The target is a bacterial zinc finger CHC2-type domain-containing protein.

Target sequence: MARIPDDELTRLKTDISLVRLVEGSGVVLNKHAKDYLGRCPFHDDRTPSLVISPESNLWHCLGACGTGGSVIDWVMKIQGG

Starting antibody Fv, with heavy (HC) and light (LC) chains each numbered sequentially: VH: QVQLVQSGAEVKKPGSSVKVSCKASGGSDSHNIISWVRQAPGQGLEWMGGIHIRYDITNYAQKFQGRVTITADESTSTAYMELSSLRSEDTAVYYCARLNMEHNAFAFWGQGTLVTVSS VL: DIQMTQSPSSLSASVGDRVTITCRASQSIIYGLNWYQQKPGKAPKLLIYAASSLQSGVPSRFSGSGSGTDFTLTISSLQPEDFATYYCQQKYDAPYTFGQGTKVEIK

The predicted pose of the binder on its target:
């Protein structure tokens, strides 16, 4: 994967809506308080374990894959498994 | 600034249970994801499980499934770890740690709670 | 489970030395490789996240590198406060696993 300059990386993390990106990946999100919860696409998730924070534009799966991060990490996880 | 304060040291007999608390304070509280990590004397670090305090979503390492229960009280920003059927090999320092979601790393740690299991 | 194997288990070094610690994962890690420092009687302290990113407040003599299965923590010029045990951790797949640790001692 090509290296992304630090200033462009920061722009991607702030300018791309994670909620929209995750929904565009086919994940159904439901709002809970300030956040969104959904089924994590990275493991066989029978109960919602994926938490999306629109305020911080970050995600975390509290299920079997157990990882998270920014929009960049979402793309990396989708692409590399 | 985030601080994690744990309950005090405990001495327990085999077969009993222990419950350790971890109170998170300071900083932004929107994403309190707390993990429990233990360290037996002279040994390395072992992740036991974690919880999202607000949404009460838990995950446990399979090694501890059935003996560990992690709970939370959002109103006090406190997580609890209870370990049952204690054995001498459960003697360890038990740490809580808070996830930095952006870095996907444990950036904040409690001071540790020594649990000694002796007959 | 992804096993993390550190090498060496311990080393002796002098102030000013360049120290290199390696960490090998039992399967490829796309991201989520972290390094921690722990001093006796203290909680671990995050040094490096995402394999090579320096945590805020950590001196620039610490650096991380690597990808896939092979990762390295380097201390460019060892200082007296750097004598500690170092742990790698994968946080790519649960359960999150740590290496067995590398103790850095005064020669």
């Amino acid at each position: 994967m090509a290296r992304i300059p630090d200033d462009e990386l920061t722009r991607l993390k702030t300018d791309i809506s994670l909620v929209r990106l995750v929904e565009g990946s086919g994940v159904v999100l439901n709002k809970h308080a300030k956040d969104y919860l959904g089924r994590c696409p990275f493991h066989d998730d029978r109960t919602p374990s994926l938490v999306i924070s629109p305020e911080s534009n970050l995600w975390h799966c509290l299920g079997a894959c157990g990882t998270g991060g920014s929009v960049i990490d979402w793309v990396m996880k989708i692409q590399g498994g | 600034q985030v601080q994690l304060v744990q309950s005090g040291a405990e001495v327990k007999k085999p077969g009993s249970s222990v419950k350790v608390s971890c109170k998170a304070s300071g900083g932004s509280d929107s994403h309190n994801i707390i993990s429990w990590v233990r360290q037996a004397p002279g040994q390395g670090l072992e992740w036991m499980g974690g919880i999202h305090i607000r949404y009460d979503i838990t995950n446990y390492a399979q090694k501890f499934q059935g003996r560990v229960t992690i709970t939370a009280d959002e109103s006090t920003s406190t997580a609890y770890m209870e370990l049952s059927s204690l054995r001498s090999e459960d003697t360890a320092v038990y740490y809580c740690a808070r996830l930095n979601m952006e870095h996907n790393a444990f950036a904040f740690w409690g001071q540790g709670t020594l649990v000694t299991v002796s007959s | 489970d992804i096993q993390m194997t550190q090498s060496p288990s311990s080393l002796s070094a002098s102030v000013g030395d360049r120290v290199t610690i390696t960490c090998r994962a039992s399967q490829s890690i796309i991201y989520g490789l972290n390094w921690y420092q722990q001093k006796p009687g203290k909680a671990p302290k995050l040094l490096i996240y995402a394999a090579s990113s320096l945590q805020s407040g950590v001196p620039s003599r610490f650096s991380g590198s690597g990808s896939g299965t092979d990762f390295t923590l380097t201390i460019s010029s060892l200082q007296p406060e750097d004598f500690a045990t170092y742990y790698c951790q994968q946080k790519y797949d649960a359960p999150y696993t740590f290496g067995q640790g590398t103790k850095v001692e005064i020669k």

All structures and outcomes described here are computed predictions of the binding interface, not measurements.

## Mutant 1

HC I57L gives higher predicted affinity than the starting design. Leucine at this CDR-H2 position rests against target Ser49 and Leu62, just as isoleucine does. The contacts therefore do not explain the gain, though moving the branch point away from the backbone may improve the fit. This mutant becomes the baseline.

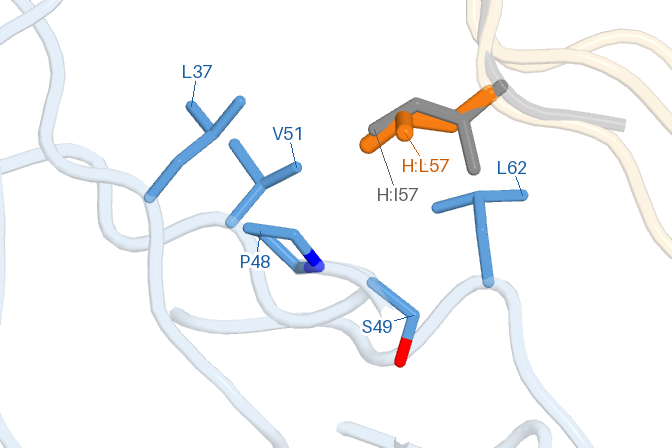
HC I57L near target Leu37, Ser49 and Leu62, with the old side chain in gray, the new one in orange and target residues in blue. The close-ups each come from a single predicted structure, whose polar contacts are dashed; the text goes by what most predictions agree on, which may be fewer bonds.

## Mutant 2

HC Y55H/E102R leaves predicted affinity about level with the baseline. In CDR-H2, His55 keeps tyrosine's hydrogen bond to target Asp35 and its packing with Leu37 and Val51, but trades a bond to the His32 backbone for packing. HC Arg54 replaces HC His31 as a partner of Asp35, forming a salt bridge. In CDR-H3, Arg102 still lies against target Leu58 and adds a hydrogen bond to the Ser56 backbone. Neither change is retained.

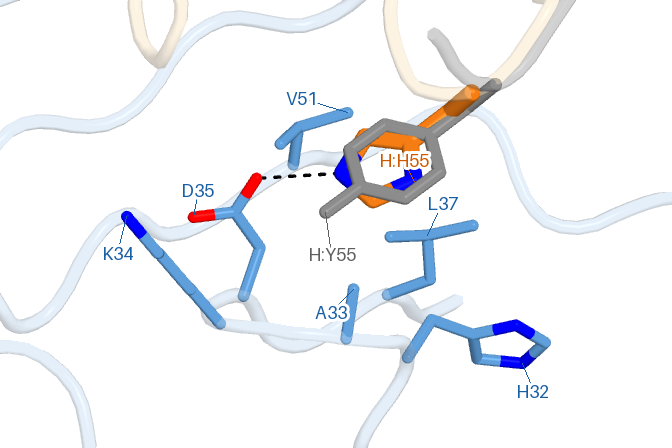
HC Y55H beside target His32, Asp35, Leu37 and Val51.

## Mutant 3

HC Y55H/LC D93G comes out ahead in the prediction. HC His55 makes the same contacts as in mutant 2, and HC Arg54 again pairs with target Asp35, while HC His31 shifts from target Asp35 and Ser53 to Ser56. In CDR-L3, Gly93 gives up a salt bridge to target Lys77 and only grazes Ala64 and Cys65. Glycine may let this loop settle more comfortably, although neither change is tested alone. Both enter the baseline.

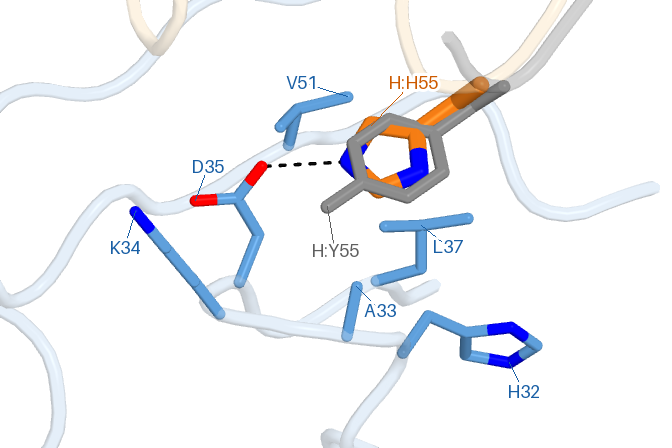
HC Y55H with target His32, Lys34, Asp35, Leu37 and Val51.

## Mutant 4

LC A94V is computed to be roughly neutral. Ala94 in CDR-L3 forms a backbone-to-backbone hydrogen bond with target Ala64, which valine replaces with packing against the same residue. HC His31 also loses contact with target Ser56. The added nonpolar contact may simply offset these losses. The baseline keeps alanine.

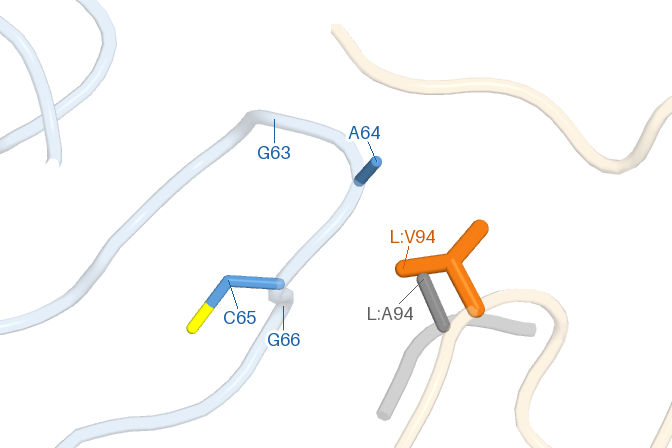
LC A94V next to target Gly63, Ala64, Cys65 and Gly66.

## Mutant 5

Predicted affinity is lower with HC N59I/LC A94W. In CDR-H2, Ile59 contacts target Gly63 but lacks asparagine's hydrogen bond to that backbone and its packing with Leu62. LC Trp94 leans on target Ala64 without the backbone bond. HC Leu57 also leaves target Ser49, and LC Tyr96 loses its bond to Gly66. Added bulk may disturb the fit around this target loop, and the pair is dropped.

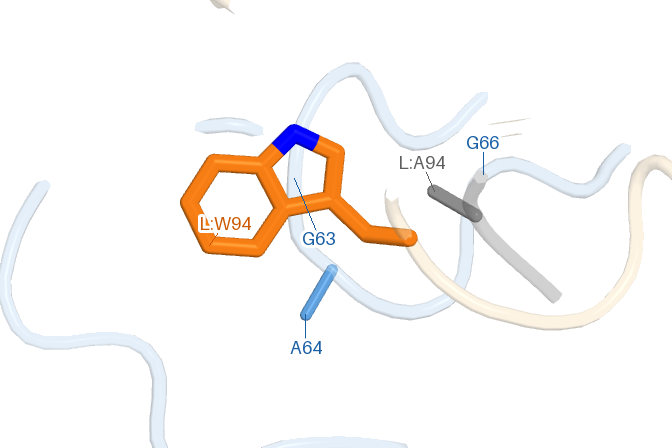
LC A94W alongside target Gly63, Ala64 and Gly66.

## Mutant 6

HC H31N/LC Y92D is computed to be favorable. In CDR-H1, Asn31 hydrogen-bonds to target Ser53, whereas histidine engages Ser56. In CDR-L3, Tyr92 only skims the target in the baseline, so the smaller aspartate sacrifices little. HC Leu57 gains packing with target Leu37, and HC Asn104 with Thr67. A closer overall fit may explain the gain, which cannot be assigned to either change. Both are carried forward.

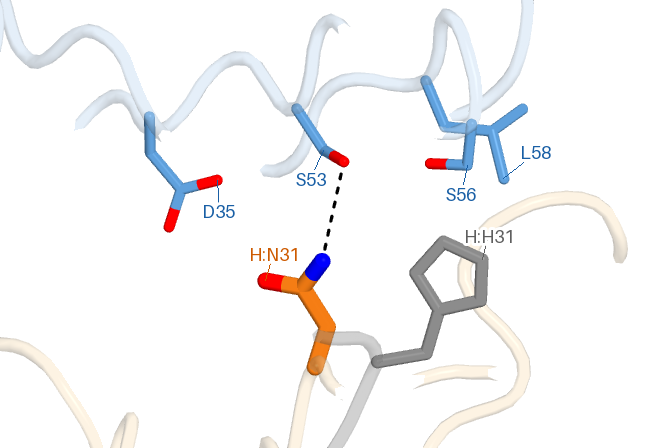
HC H31N near target Asp35, Ser53, Ser56 and Leu58.

## Mutant 7

HC N59Y/LC Y96W comes out behind in the prediction. HC Tyr59 covers target Leu62, Gly63 and Ala64 but loses asparagine's hydrogen bonds to the Leu62 and Gly63 backbone. In CDR-L3, Trp96 meets target Gly66 as tyrosine does. HC Leu57 separates from target Leu37, suggesting that the larger side chains displace the interface. The baseline stands.

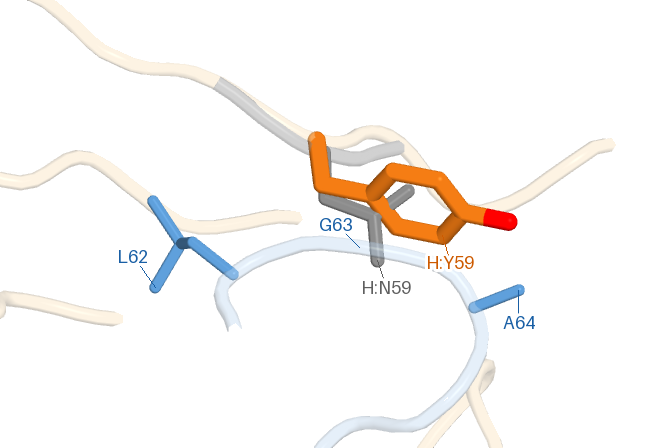
HC N59Y against target Leu62, Gly63 and Ala64.

## Mutant 8

HC H55W is computed to be unfavorable. Tryptophan preserves histidine's contacts, including the hydrogen bond to target Asp35, and also reaches Ala33. However, nearby HC Leu57 no longer touches target Leu37. The indole may be too large for this site, extending its own contact at a neighbor's expense. Histidine is kept.

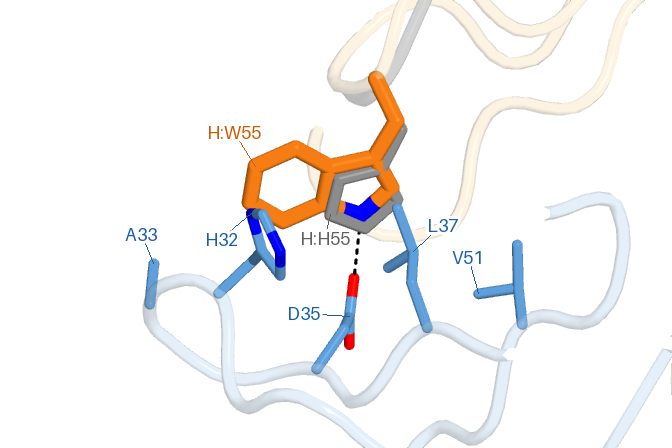
HC H55W among target His32, Ala33, Asp35, Leu37 and Val51.

## Mutant 9

With HC N31D/L57F, predicted affinity is far lower. Asp31 loses the hydrogen bond to target Ser53 and finds no stable partner, perhaps because its charge is unwelcome near target Asp35 and Glu55. Phe57 keeps contact with target Leu62 but exchanges Leu37 for Ser49, so the rigid ring may fit less well than leucine. Either change could be responsible, and both are discarded.

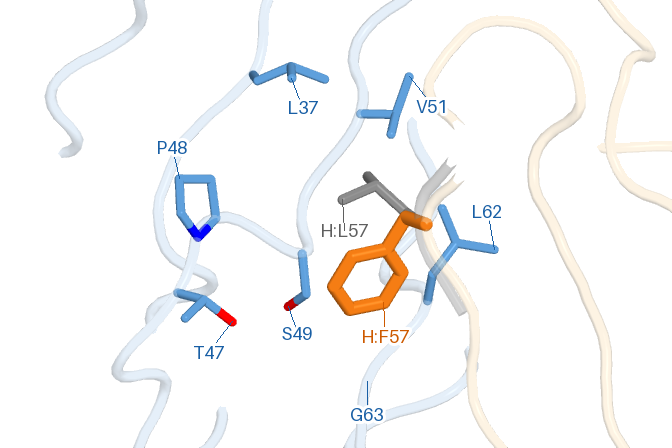
HC L57F near target Leu37, Ser49, Val51 and Leu62.

## Mutant 10

HC N59G/E102K makes little difference to predicted affinity. Gly59 loses the hydrogen bonds to the target Leu62 and Gly63 backbone. Lys102 stays against target Leu58 but forfeits glutamate's salt bridge with Lys13. At target Thr67, LC Tyr31 and Lys91 gain contacts as HC Asn104 loses packing. The lost polar interactions thus appear dispensable or replaceable. The baseline is unchanged.

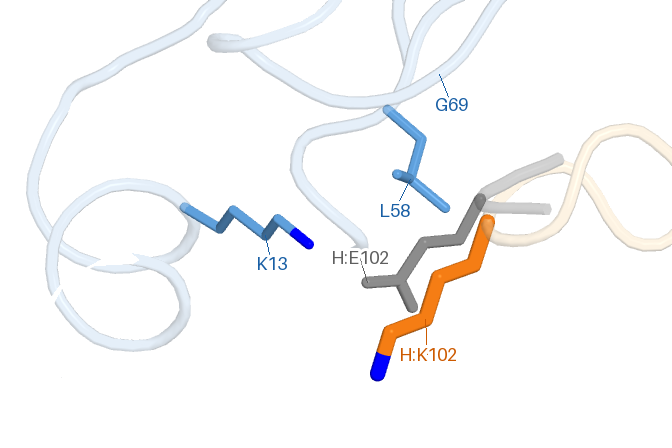
HC E102K with target Lys13, Leu58 and Gly69.

## Mutant 11

HC N31R/H55N lowers predicted affinity. Arg31 loses the bond to target Ser53 and merely brushes Ser56. Asn55 hydrogen-bonds to target His32 and Asp35, but of histidine's packing it retains only that with Leu37. Polar contacts may be a poor substitute for a ring that also covers target Val51, though the loss at HC position 31 could matter as much. Neither change is adopted.

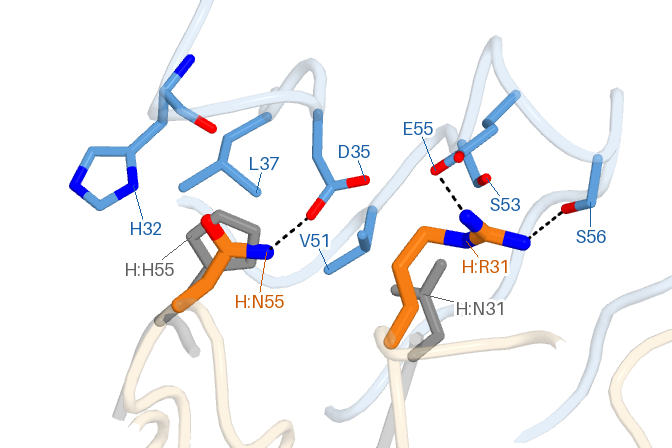
HC H55N and N31R near target His32, Asp35, Leu37, Val51, Ser53 and Ser56.

## Mutant 12

HC N59W/N104K falls far behind in the prediction. Trp59 lies over target Leu62 and Gly63 without bonding to their backbone. In CDR-H3, Lys104 abandons asparagine's hydrogen bond and packing with target Thr67, instead contacting Gly68 and forming a salt bridge with Asp73. That new charge pair does not rescue the mutant, possibly because this glycine-rich target loop accommodates large side chains poorly. The baseline is retained.

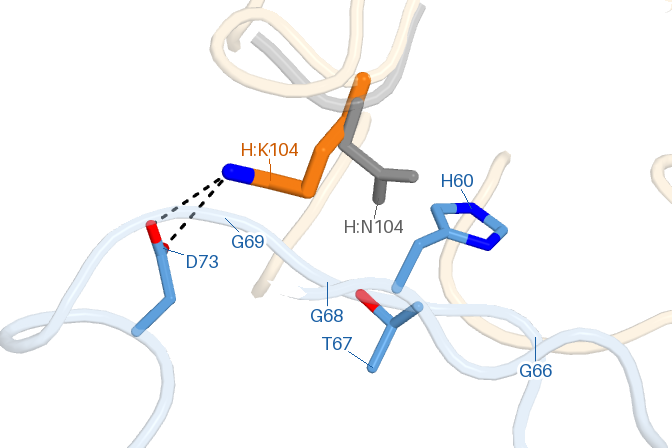
HC N104K near target Thr67, Gly68 and Asp73.

## Mutant 13

HC N104S/LC Y96L is unfavorable in the computation. HC Ser104 bonds to the target Gly68 backbone instead of Thr67, and LC Leu96 scarcely reaches Gly66, which tyrosine covers. LC Lys91, in CDR-L3, loses its hydrogen bonds to target His60 and Gly66 while gaining one to Thr67. The smaller side chains probably leave this loop less well supported. Both are set aside.

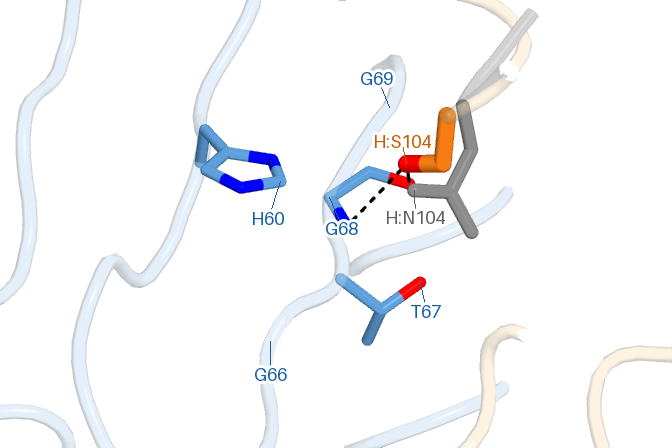
HC N104S beside target Gly66, Thr67 and Gly68.

## Mutant 14

HC E102R/LC A94I comes out about even in the prediction. HC Arg102 keeps its contact with target Leu58 and replaces the Lys13 salt bridge with a hydrogen bond to the Ser56 backbone. LC Ile94, like valine earlier, exchanges the backbone bond to target Ala64 for packing. Both positions seem to tolerate these trades without benefit, so the baseline holds.

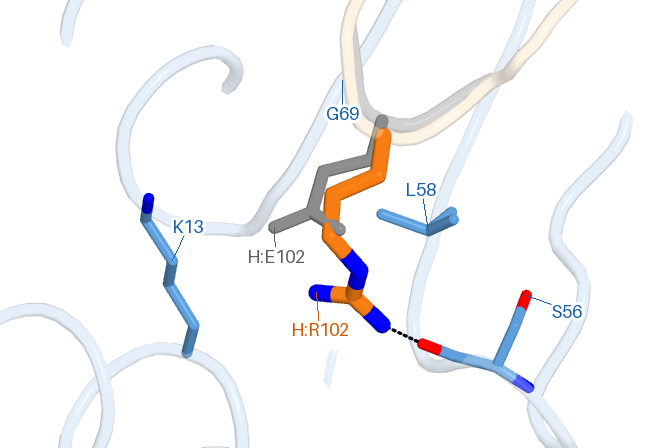
HC E102R near target Lys13, Ser56 and Leu58.

## Mutant 15

Predicted affinity drops with HC S30Y/LC G93Y. In CDR-H1, Ser30 hardly touches the target, whereas tyrosine packs against Glu55 and Ser56. LC Tyr93 remains as marginal to target Ala64 and Cys65 as glycine. Meanwhile, HC Leu57 loses target Leu37, and HC Asn104 moves its hydrogen bond from Thr67 to the Gly66 backbone. Bulk at the rim may shift more central contacts. The pair is not kept.

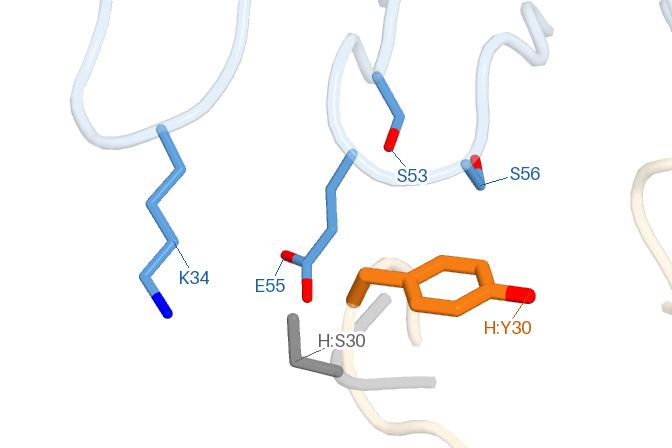
HC S30Y beside target Lys34, Ser53, Glu55 and Ser56.

## Mutant 16

HC S30D/E102F trails the baseline in predicted affinity. Asp30 gains a hydrogen bond to target Ser53 but places a negative charge close to Asp35 and Glu55. Phe102 contacts target Leu58 without the Lys13 salt bridge. Because other mutants lose that bridge at no evident cost, repulsion at HC position 30 or a poor fit of the ring is more plausible. Neither change is retained.

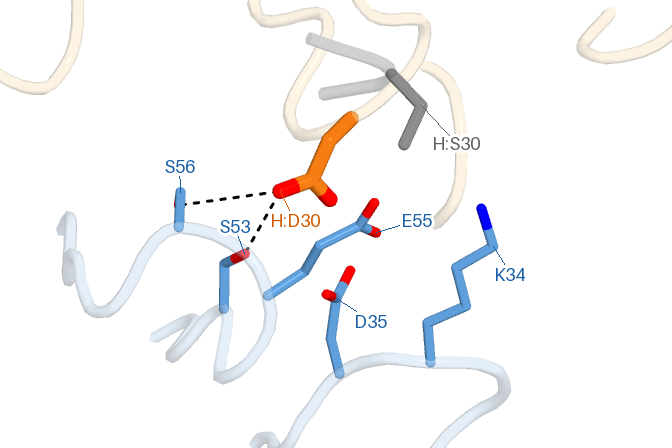
HC S30D near target Asp35, Ser53 and Glu55.

## Final design and target preferences

Mutant 6 is the best design overall. It carries HC H31N/Y55H/I57L and LC Y92D/D93G, and comes out far ahead of the starting design in a confidently predicted complex.

Final sequence: VH: QVQLVQSGAEVKKPGSSVKVSCKASGGSDSNNIISWVRQAPGQGLEWMGGIHIRHDLTNYAQKFQGRVTITADESTSTAYMELSSLRSEDTAVYYCARLNMEHNAFAFWGQGTLVTVSS VL: DIQMTQSPSSLSASVGDRVTITCRASQSIIYGLNWYQQKPGKAPKLLIYAASSLQSGVPSRFSGSGSGTDFTLTISSLQPEDFATYYCQQKDGAPYTFGQGTKVEIK

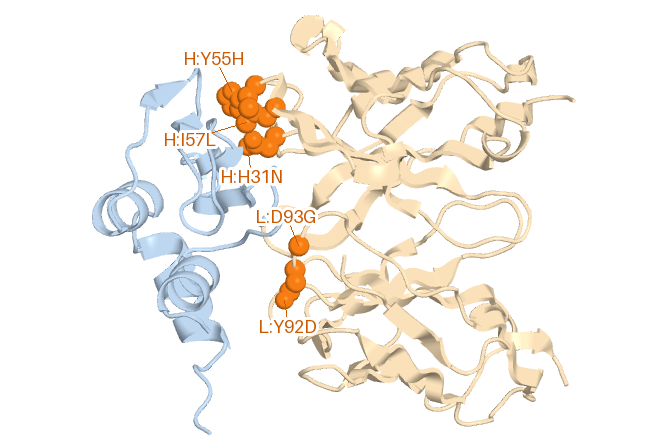
The final complex, with the target in pale blue, the binder in pale orange and side chains that differ from the start as orange spheres.

The predictions favor moderately sized side chains on the target surface formed by Leu37, Val51 and Leu62. Leucine suits HC position 57, and its contact with Leu37 disappears in several mutants that fall behind. HC position 55 is served by a ring smaller than tryptophan that can hydrogen-bond to target Asp35, with HC Arg54 supplying a complementary charge. At HC position 31, neutral asparagine reaches target Ser53. HC Ile33, His52, Leu99 and Met101 complete the packing across target Val51 and Leu58 to Leu62, but are never varied.

Along the target loop from Leu62 to Gly68, the predictions favor compact residues at HC position 59 and LC positions 93 and 94, asparagine at HC 104 for Thr67, and tyrosine at LC 96 over Gly66, supported by the hydrogen bonds of LC Lys91. HC position 102 tolerates a long side chain of either charge against target Leu58.

Tryptophan at HC 55 is computed to be unfavorable on its own. Paired changes also argue, less directly, against bulk at HC 30, 57 and 59, aspartate at HC 30 or 31, and replacement of HC Asn104 or LC Tyr96. Overall, the predictions favor a close, uncrowded fit over larger side chains or additional charge pairs.